# Editing a minibinder against CusF

The target is CusF, a copper and silver efflux protein from Gammaproteobacteria.

Target sequence: MVKTSSLAAWGLGLWLAAGTVWAGDAGQALSEGEIRRIDADSQRITLRHGPIENLGMAPMTMRFTLVDGASLEGLAVGDLVRFRAEQRDGAYVVSELQRAD

Starting binder: QDFFDYFRGLLEEILEELEGRGYDYHSDDFIETIREAAEFSNSRQDLEAFVQNFEEMLEDEDDPELVEIMREFIEALRRLLRAA

Modelled complex:
């Protein structure tokens, strides 16, 4: 079997580093998505998002909890947004959120 | 690799079942999410996020047949994830 962990047969640790790549490289890059649902009472938002590079996550429609002062003000279902997603304590959160004009 | 192929096969199977039942209203997001997962998932984290997210999407679904189908599907996926 070809080494699917790239070129290095040593790569058991390297495929684990895929998460490290997203943490070190794309930590400031914003992701893009479309608002599919807003749950203001619980401060959650459902985004149909493209790739989230800092998490190594593929495109998906997914619900996030807003944290760190990220605001729903001025946003509506159907809006295109740029956002920063993180994983904290096993939960997916959005710490920055802005309309993509 | 075999795990992702098997998981993709399950996703394609549920896509066929939903389409065969004519779901396109609330399932636009469901079908698109399943198609996205089948095409783009490349890690266990993606699959775990998919399953968690799908359960949350079902909380707001009011079509009981769709909810039943998707809960059974999610349970199959969770068993697969635990077995891998």

All structures and binding changes here were predicted by computation, not observed in experiments.

## F40A/N42E/E59M

Taken together, F40A/N42E/E59M appeared to disfavor predicted binding relative to the reference, the best design so far, initially the starting binder. F40 in helix 2 had rested against target P59, while N42 and E59 had no stable contacts. Losing the ring may have mattered, but the edits were not separated, and the mutant could not be placed reliably.

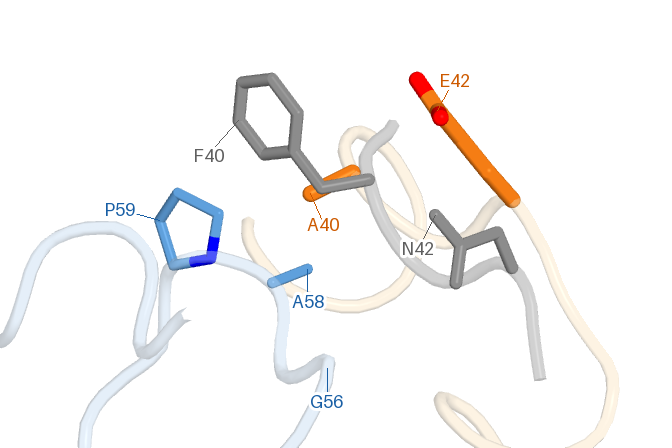
F40A and N42E near target G56, A58 and P59, with old side chains gray, new ones orange and target residues blue. Each close-up shows one of several predicted models, with close polar atoms joined by dashes; a bond that most other predictions lack is treated as absent in the text.

## E36F

Following E36F, the binder was predicted to hold on less tightly. Its E36, in helix 2, had formed a salt bridge with target R48 and leaned on target M60. Phenylalanine removes the charge and adds a rigid ring, though the uncertain pose left the cause open.

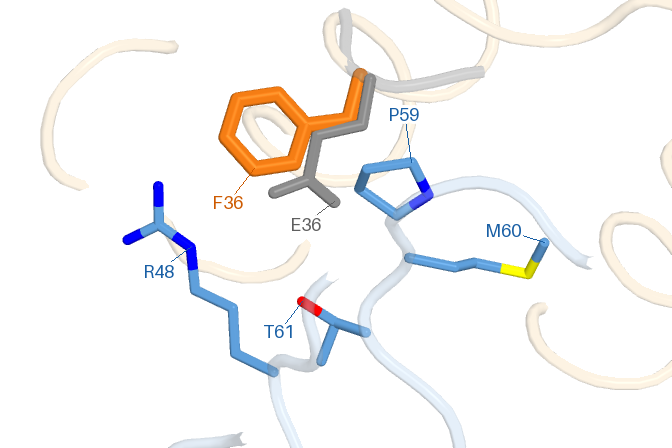
E36F overlaid on the earlier pose, beside target R48, P59, M60 and T61.

## D46P

For the D46P mutant, the modelled interface bound worse. D46 in helix 3 had hydrogen-bonded to the backbone of target A58. No dependable pose emerged, but proline probably could not replace that bond and may have strained the helix.

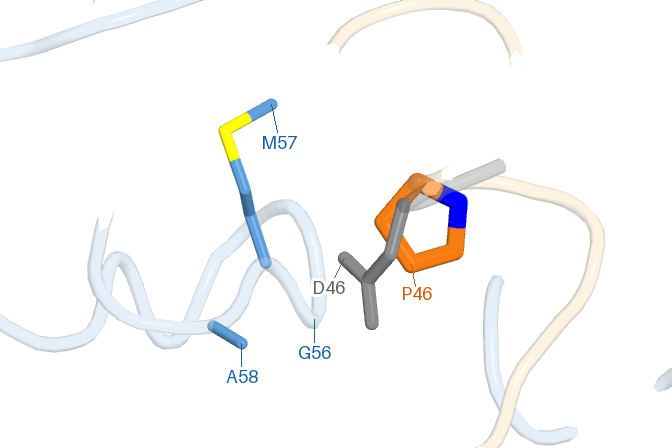
D46P overlaid on the earlier pose, beside target G56, M57 and A58.

## E56Y

Here E56Y lowered predicted binding. E56 in helix 3 had only grazed target R63. A bulky ring may fit poorly there, although the mutant's placement was too uncertain to tell.

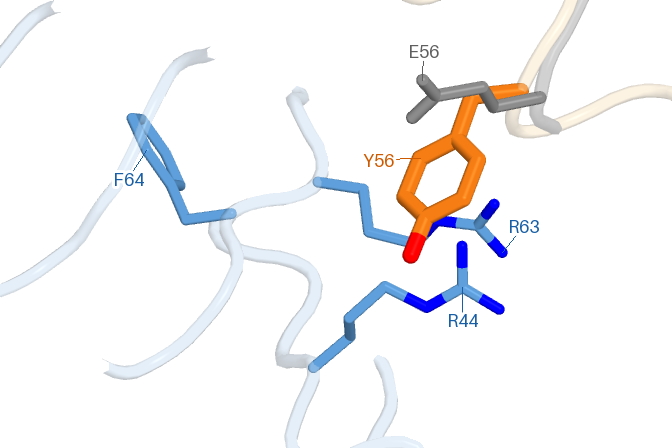
E56Y overlaid on the earlier pose, near target R44, R63 and F64.

## E32K

Once E32K was in the sequence, expected affinity was lower. E32 in helix 2 had lain against target R48 in a salt bridge. Lysine would plausibly turn that attraction into repulsion, but no trustworthy pose was found.

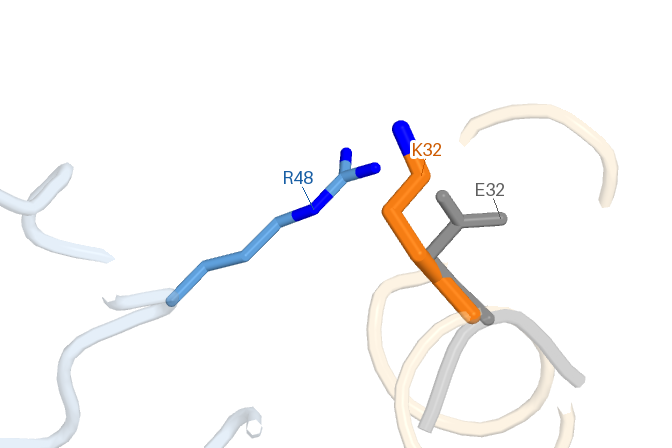
E32K overlaid on the earlier pose, beside target R48.

## N53L

With N53L, the binder became a looser predicted partner. N53 in helix 3 had hydrogen-bonded to the target backbone at T61 and R63 and packed against M62. Leucine has a similar size but no polar amide, suggesting that those bonds mattered. The new pose was unresolved.

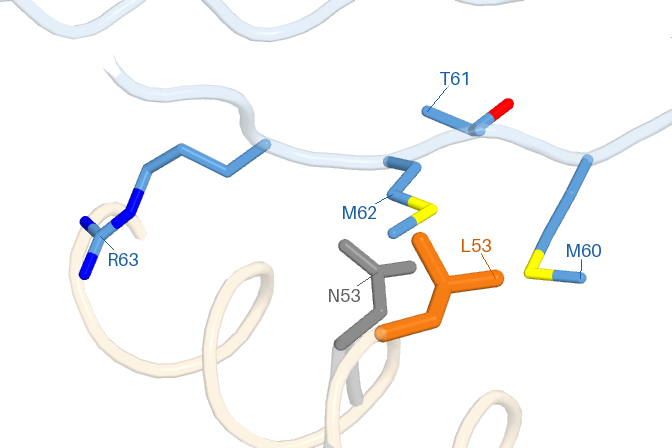
N53L overlaid on the earlier pose, along target M60, T61, M62 and R63.

## F50A/E56S

Taken together, F50A/E56S appeared to strongly favor predicted binding, and this mutant became the reference. In helix 3, A50 packed against target M60, which F50 had merely brushed, and the backbone of S56 hydrogen-bonded to target R63.

Binder T33 and E36 gained packing on target T61, and D46 on target A58, while F40 and A49 lost theirs on target P59 and M60, respectively. Smaller side chains may have let the helices settle differently, though neither edit was tested alone.

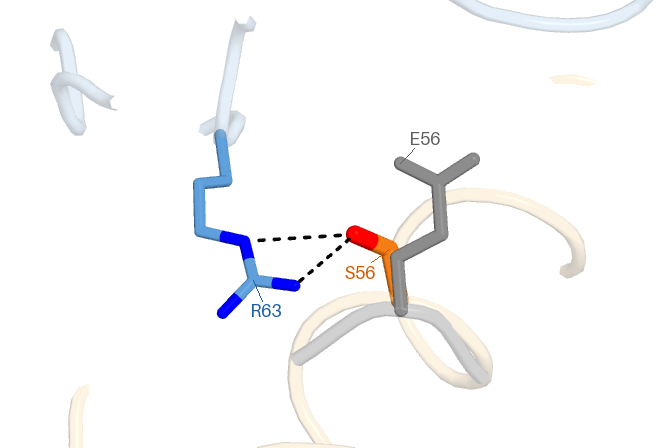
E56S beside target R63, with the old binder overlaid on the new pose.

## V67A

Following V67A, the binder was predicted to bind much less tightly. Neither residue at this helix 4 position made lasting target contact. Still, binder T33 and D46 lost their packing on target T61 and A58, while F40 returned to target P59. The effect was presumably indirect, perhaps through the binder's own fold.

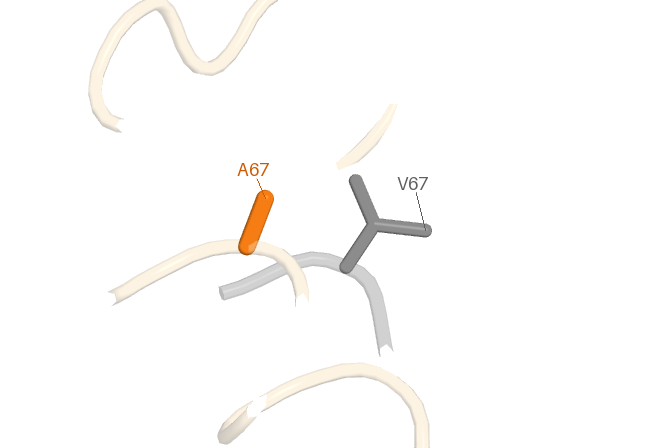
V67A, with no target residue close enough to be drawn.

## E36V/S56E

For the E36V/S56E mutant, the modelled interface bound far worse. Binder E36 had packed on target M60 and T61 and hydrogen-bonded to T61's backbone and side chain, while S56 had bonded to target R63. Valine's short, branched side chain or the return of the longer glutamate could have been responsible. No convincing pose was available to distinguish them.

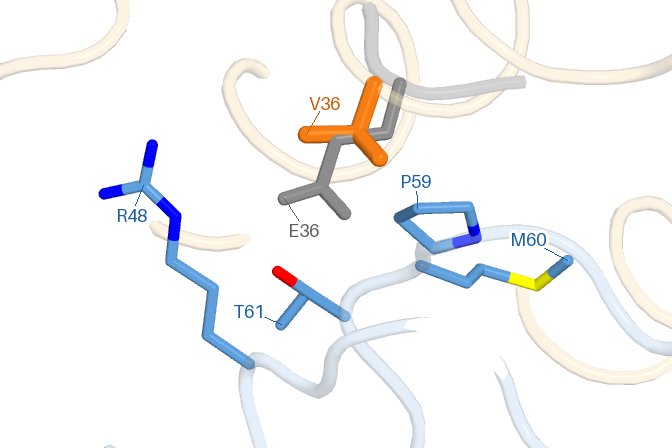
E36V beside target R48, P59, M60 and T61.

## Q52I

Here Q52I raised predicted binding and was carried into the reference. Q52 in helix 3 had hydrogen-bonded to the backbone of target G90 and packed against Y92. Isoleucine kept only the packing, suggesting that a hydrophobic neighbor for the ring outweighed the bond. The gain came despite binder A50 losing its packing on target M60 and binder R35 approaching the like-charged target R48.

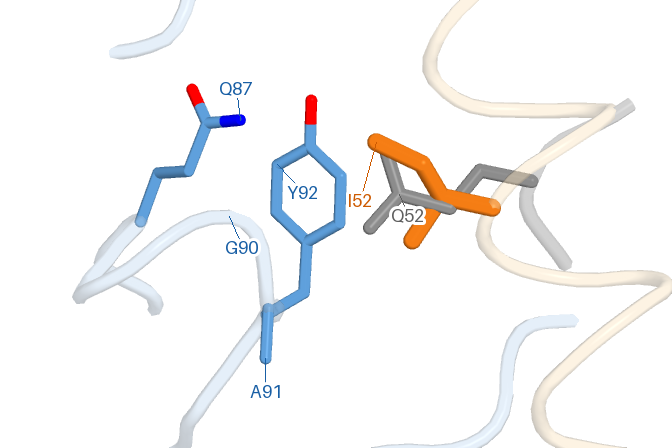
Q52I near target Q87, G90, A91 and Y92.

## E12R/D29T/I31V

Once E12R/D29T/I31V was in the sequence, expected affinity was lower. D29 in helix 2 had packed on target R36 and T61 and formed a salt bridge with R36, which the uncharged threonine only skimmed. Binder positions 12 and 31 had no persistent contacts before or after. The lost bridge was a plausible cause, even though binder A50 regained target M60.

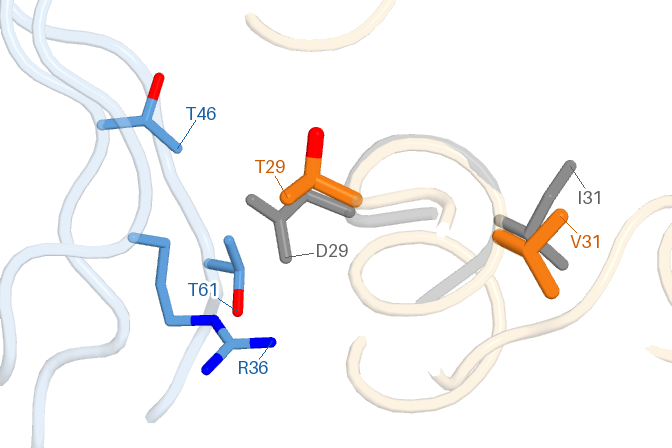
D29T and I31V with target R36, T46 and T61.

## E36M

With E36M, the binder became a looser predicted partner. Methionine packed against target R48, P59, M60 and T61, but gave up glutamate's salt bridge to R48 and hydrogen bonds to T61. Binder D29 also lost its packing on target R36 and T61. In this background, the added nonpolar contact apparently did not repay those losses.

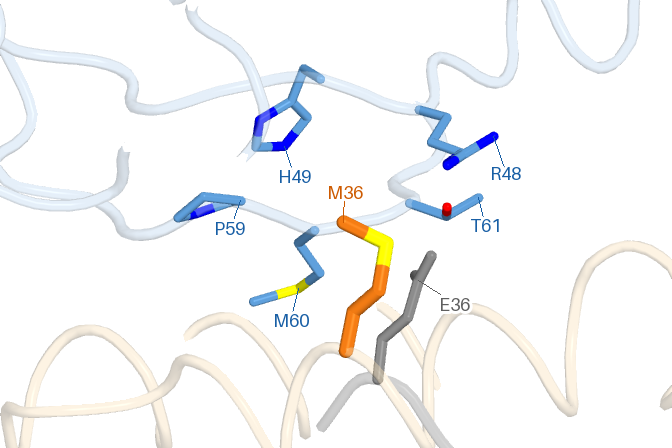
E36M among target R48, H49, P59, M60 and T61.

## D29T

Taken on its own, D29T appeared to strongly disfavor predicted binding. Threonine made only glancing contact with target R36, R37 and T46, in place of aspartate's packing and salt bridge. This supported a role for the acid opposite target R36, and suggested that E12R/I31V had softened the earlier loss.

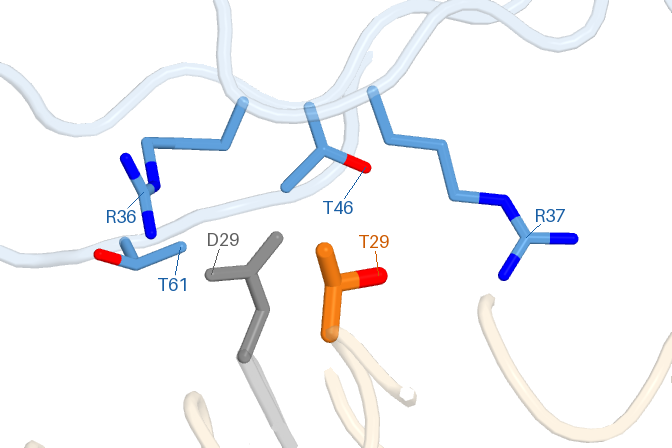
D29T near target R36, R37, T46 and T61.

## R35V

Following R35V, the binder was predicted to bind far less tightly. The edit removed a helix 2 charge close to target R48, leaving a valine that just reached target W10 and G11. Relieving repulsion should help, so charge alone did not explain the result. Binder D29 and T33 lost packing on target R36 and T61, perhaps because valine suits a helix less well.

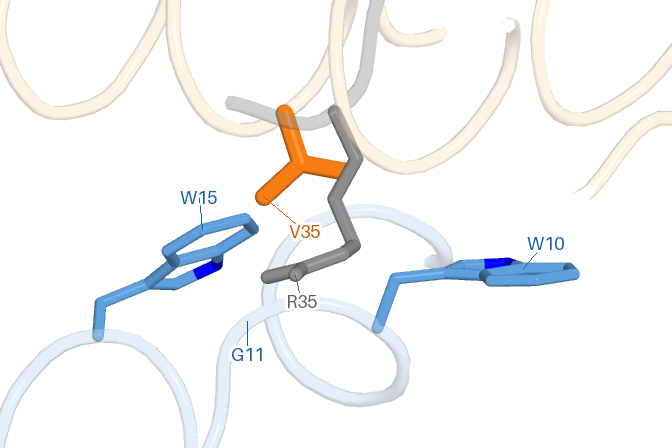
R35V near target W10, G11 and W15, with the old binder overlaid on the new pose.

## T33A/E36M/S41A

For the T33A/E36M/S41A mutant, the modelled interface bound better, making it the reference. A33 in helix 2 kept threonine's packing on target T61 without its hydrogen bond to the backbone. M36 gave up glutamate's polar contacts and lay against target P59 and M60. In the binder's loop, A41 lightly touched target A58, where serine had made no regular contact.

Binder E32 gained packing on target T61, D46 gained it on M60, and S56 added a hydrogen bond to R63. Binder D29 lost its packing, and R35 no longer crowded target R48. Since E36M alone had hurt, one or both alanines probably made the difference, perhaps by letting helix 2 reseat.

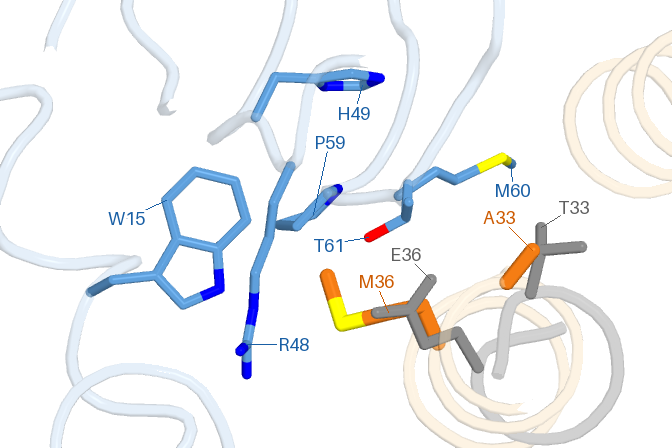
E36M and T33A with target W15, R48, H49, P59, M60 and T61.

## D28P/A41E/D46K

Here D28P/A41E/D46K sharply lowered predicted binding. Binder positions 28 and 41 lost their faint contacts with target W10 and A58. K46 still packed on target M60 but lost aspartate's hydrogen bond and packing at A58. Binder A33 and F40 also lost packing, and S56 lost a hydrogen bond. The A58 bond may have mattered, as with D46P, but proline in helix 2 was another suspect.

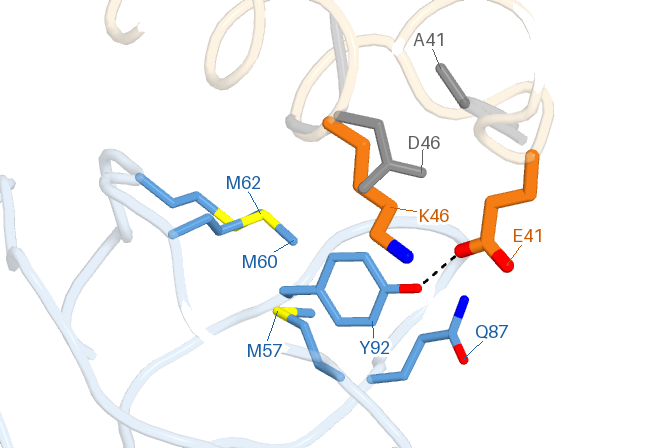
D46K and A41E with target M57, M60, M62, Q87 and Y92, the old binder overlaid on the new pose.

## What CusF wants from a binder

The best design carried T33A/E36M/S41A/F50A/Q52I/E56S. It was predicted to bind far better than the start, with a confidently modelled interface.

Final binder: QDFFDYFRGLLEEILEELEGRGYDYHSDDFIEAIRMAAEFANSRQDLEAAVINFESMLEDEDDPELVEIMREFIEALRRLLRAA

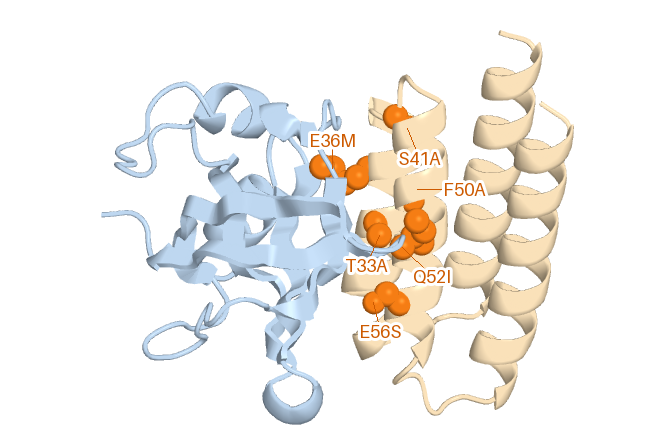
The final complex, with the target pale blue, the binder pale orange and side chains that differ from the start as orange spheres.

The predictions favored binder helices 2 and 3 lying across the target's A58–R63 stretch. Polar side chains gripped the target backbone: binder D46 at A58, N53 at T61 and R63, and Q45 at L55. Nonpolar ones supplied packing, with binder M36 and F40 on target P59, M36 also on M60, and A49 and I52 on Y92. Small residues were favored as groups, at binder positions 50 and 56 and, alongside M36, at 33 and 41.

Acids met the target's arginines. Binder E32 paired with R36 and R48, E59 with R44 and R63, and D60 with R63, despite lying near target D39. Binder D29 had mattered earlier, although it was not among the final contacts.

The predictions argued against a positive charge at binder position 32, losing the hydrogen-bonding groups at 46 or 53, aromatic rings at 36 or 56, and methionine at 36 without its accompanying edits. They also favored keeping binder R35 and V67, whose value direct target contacts did not explain.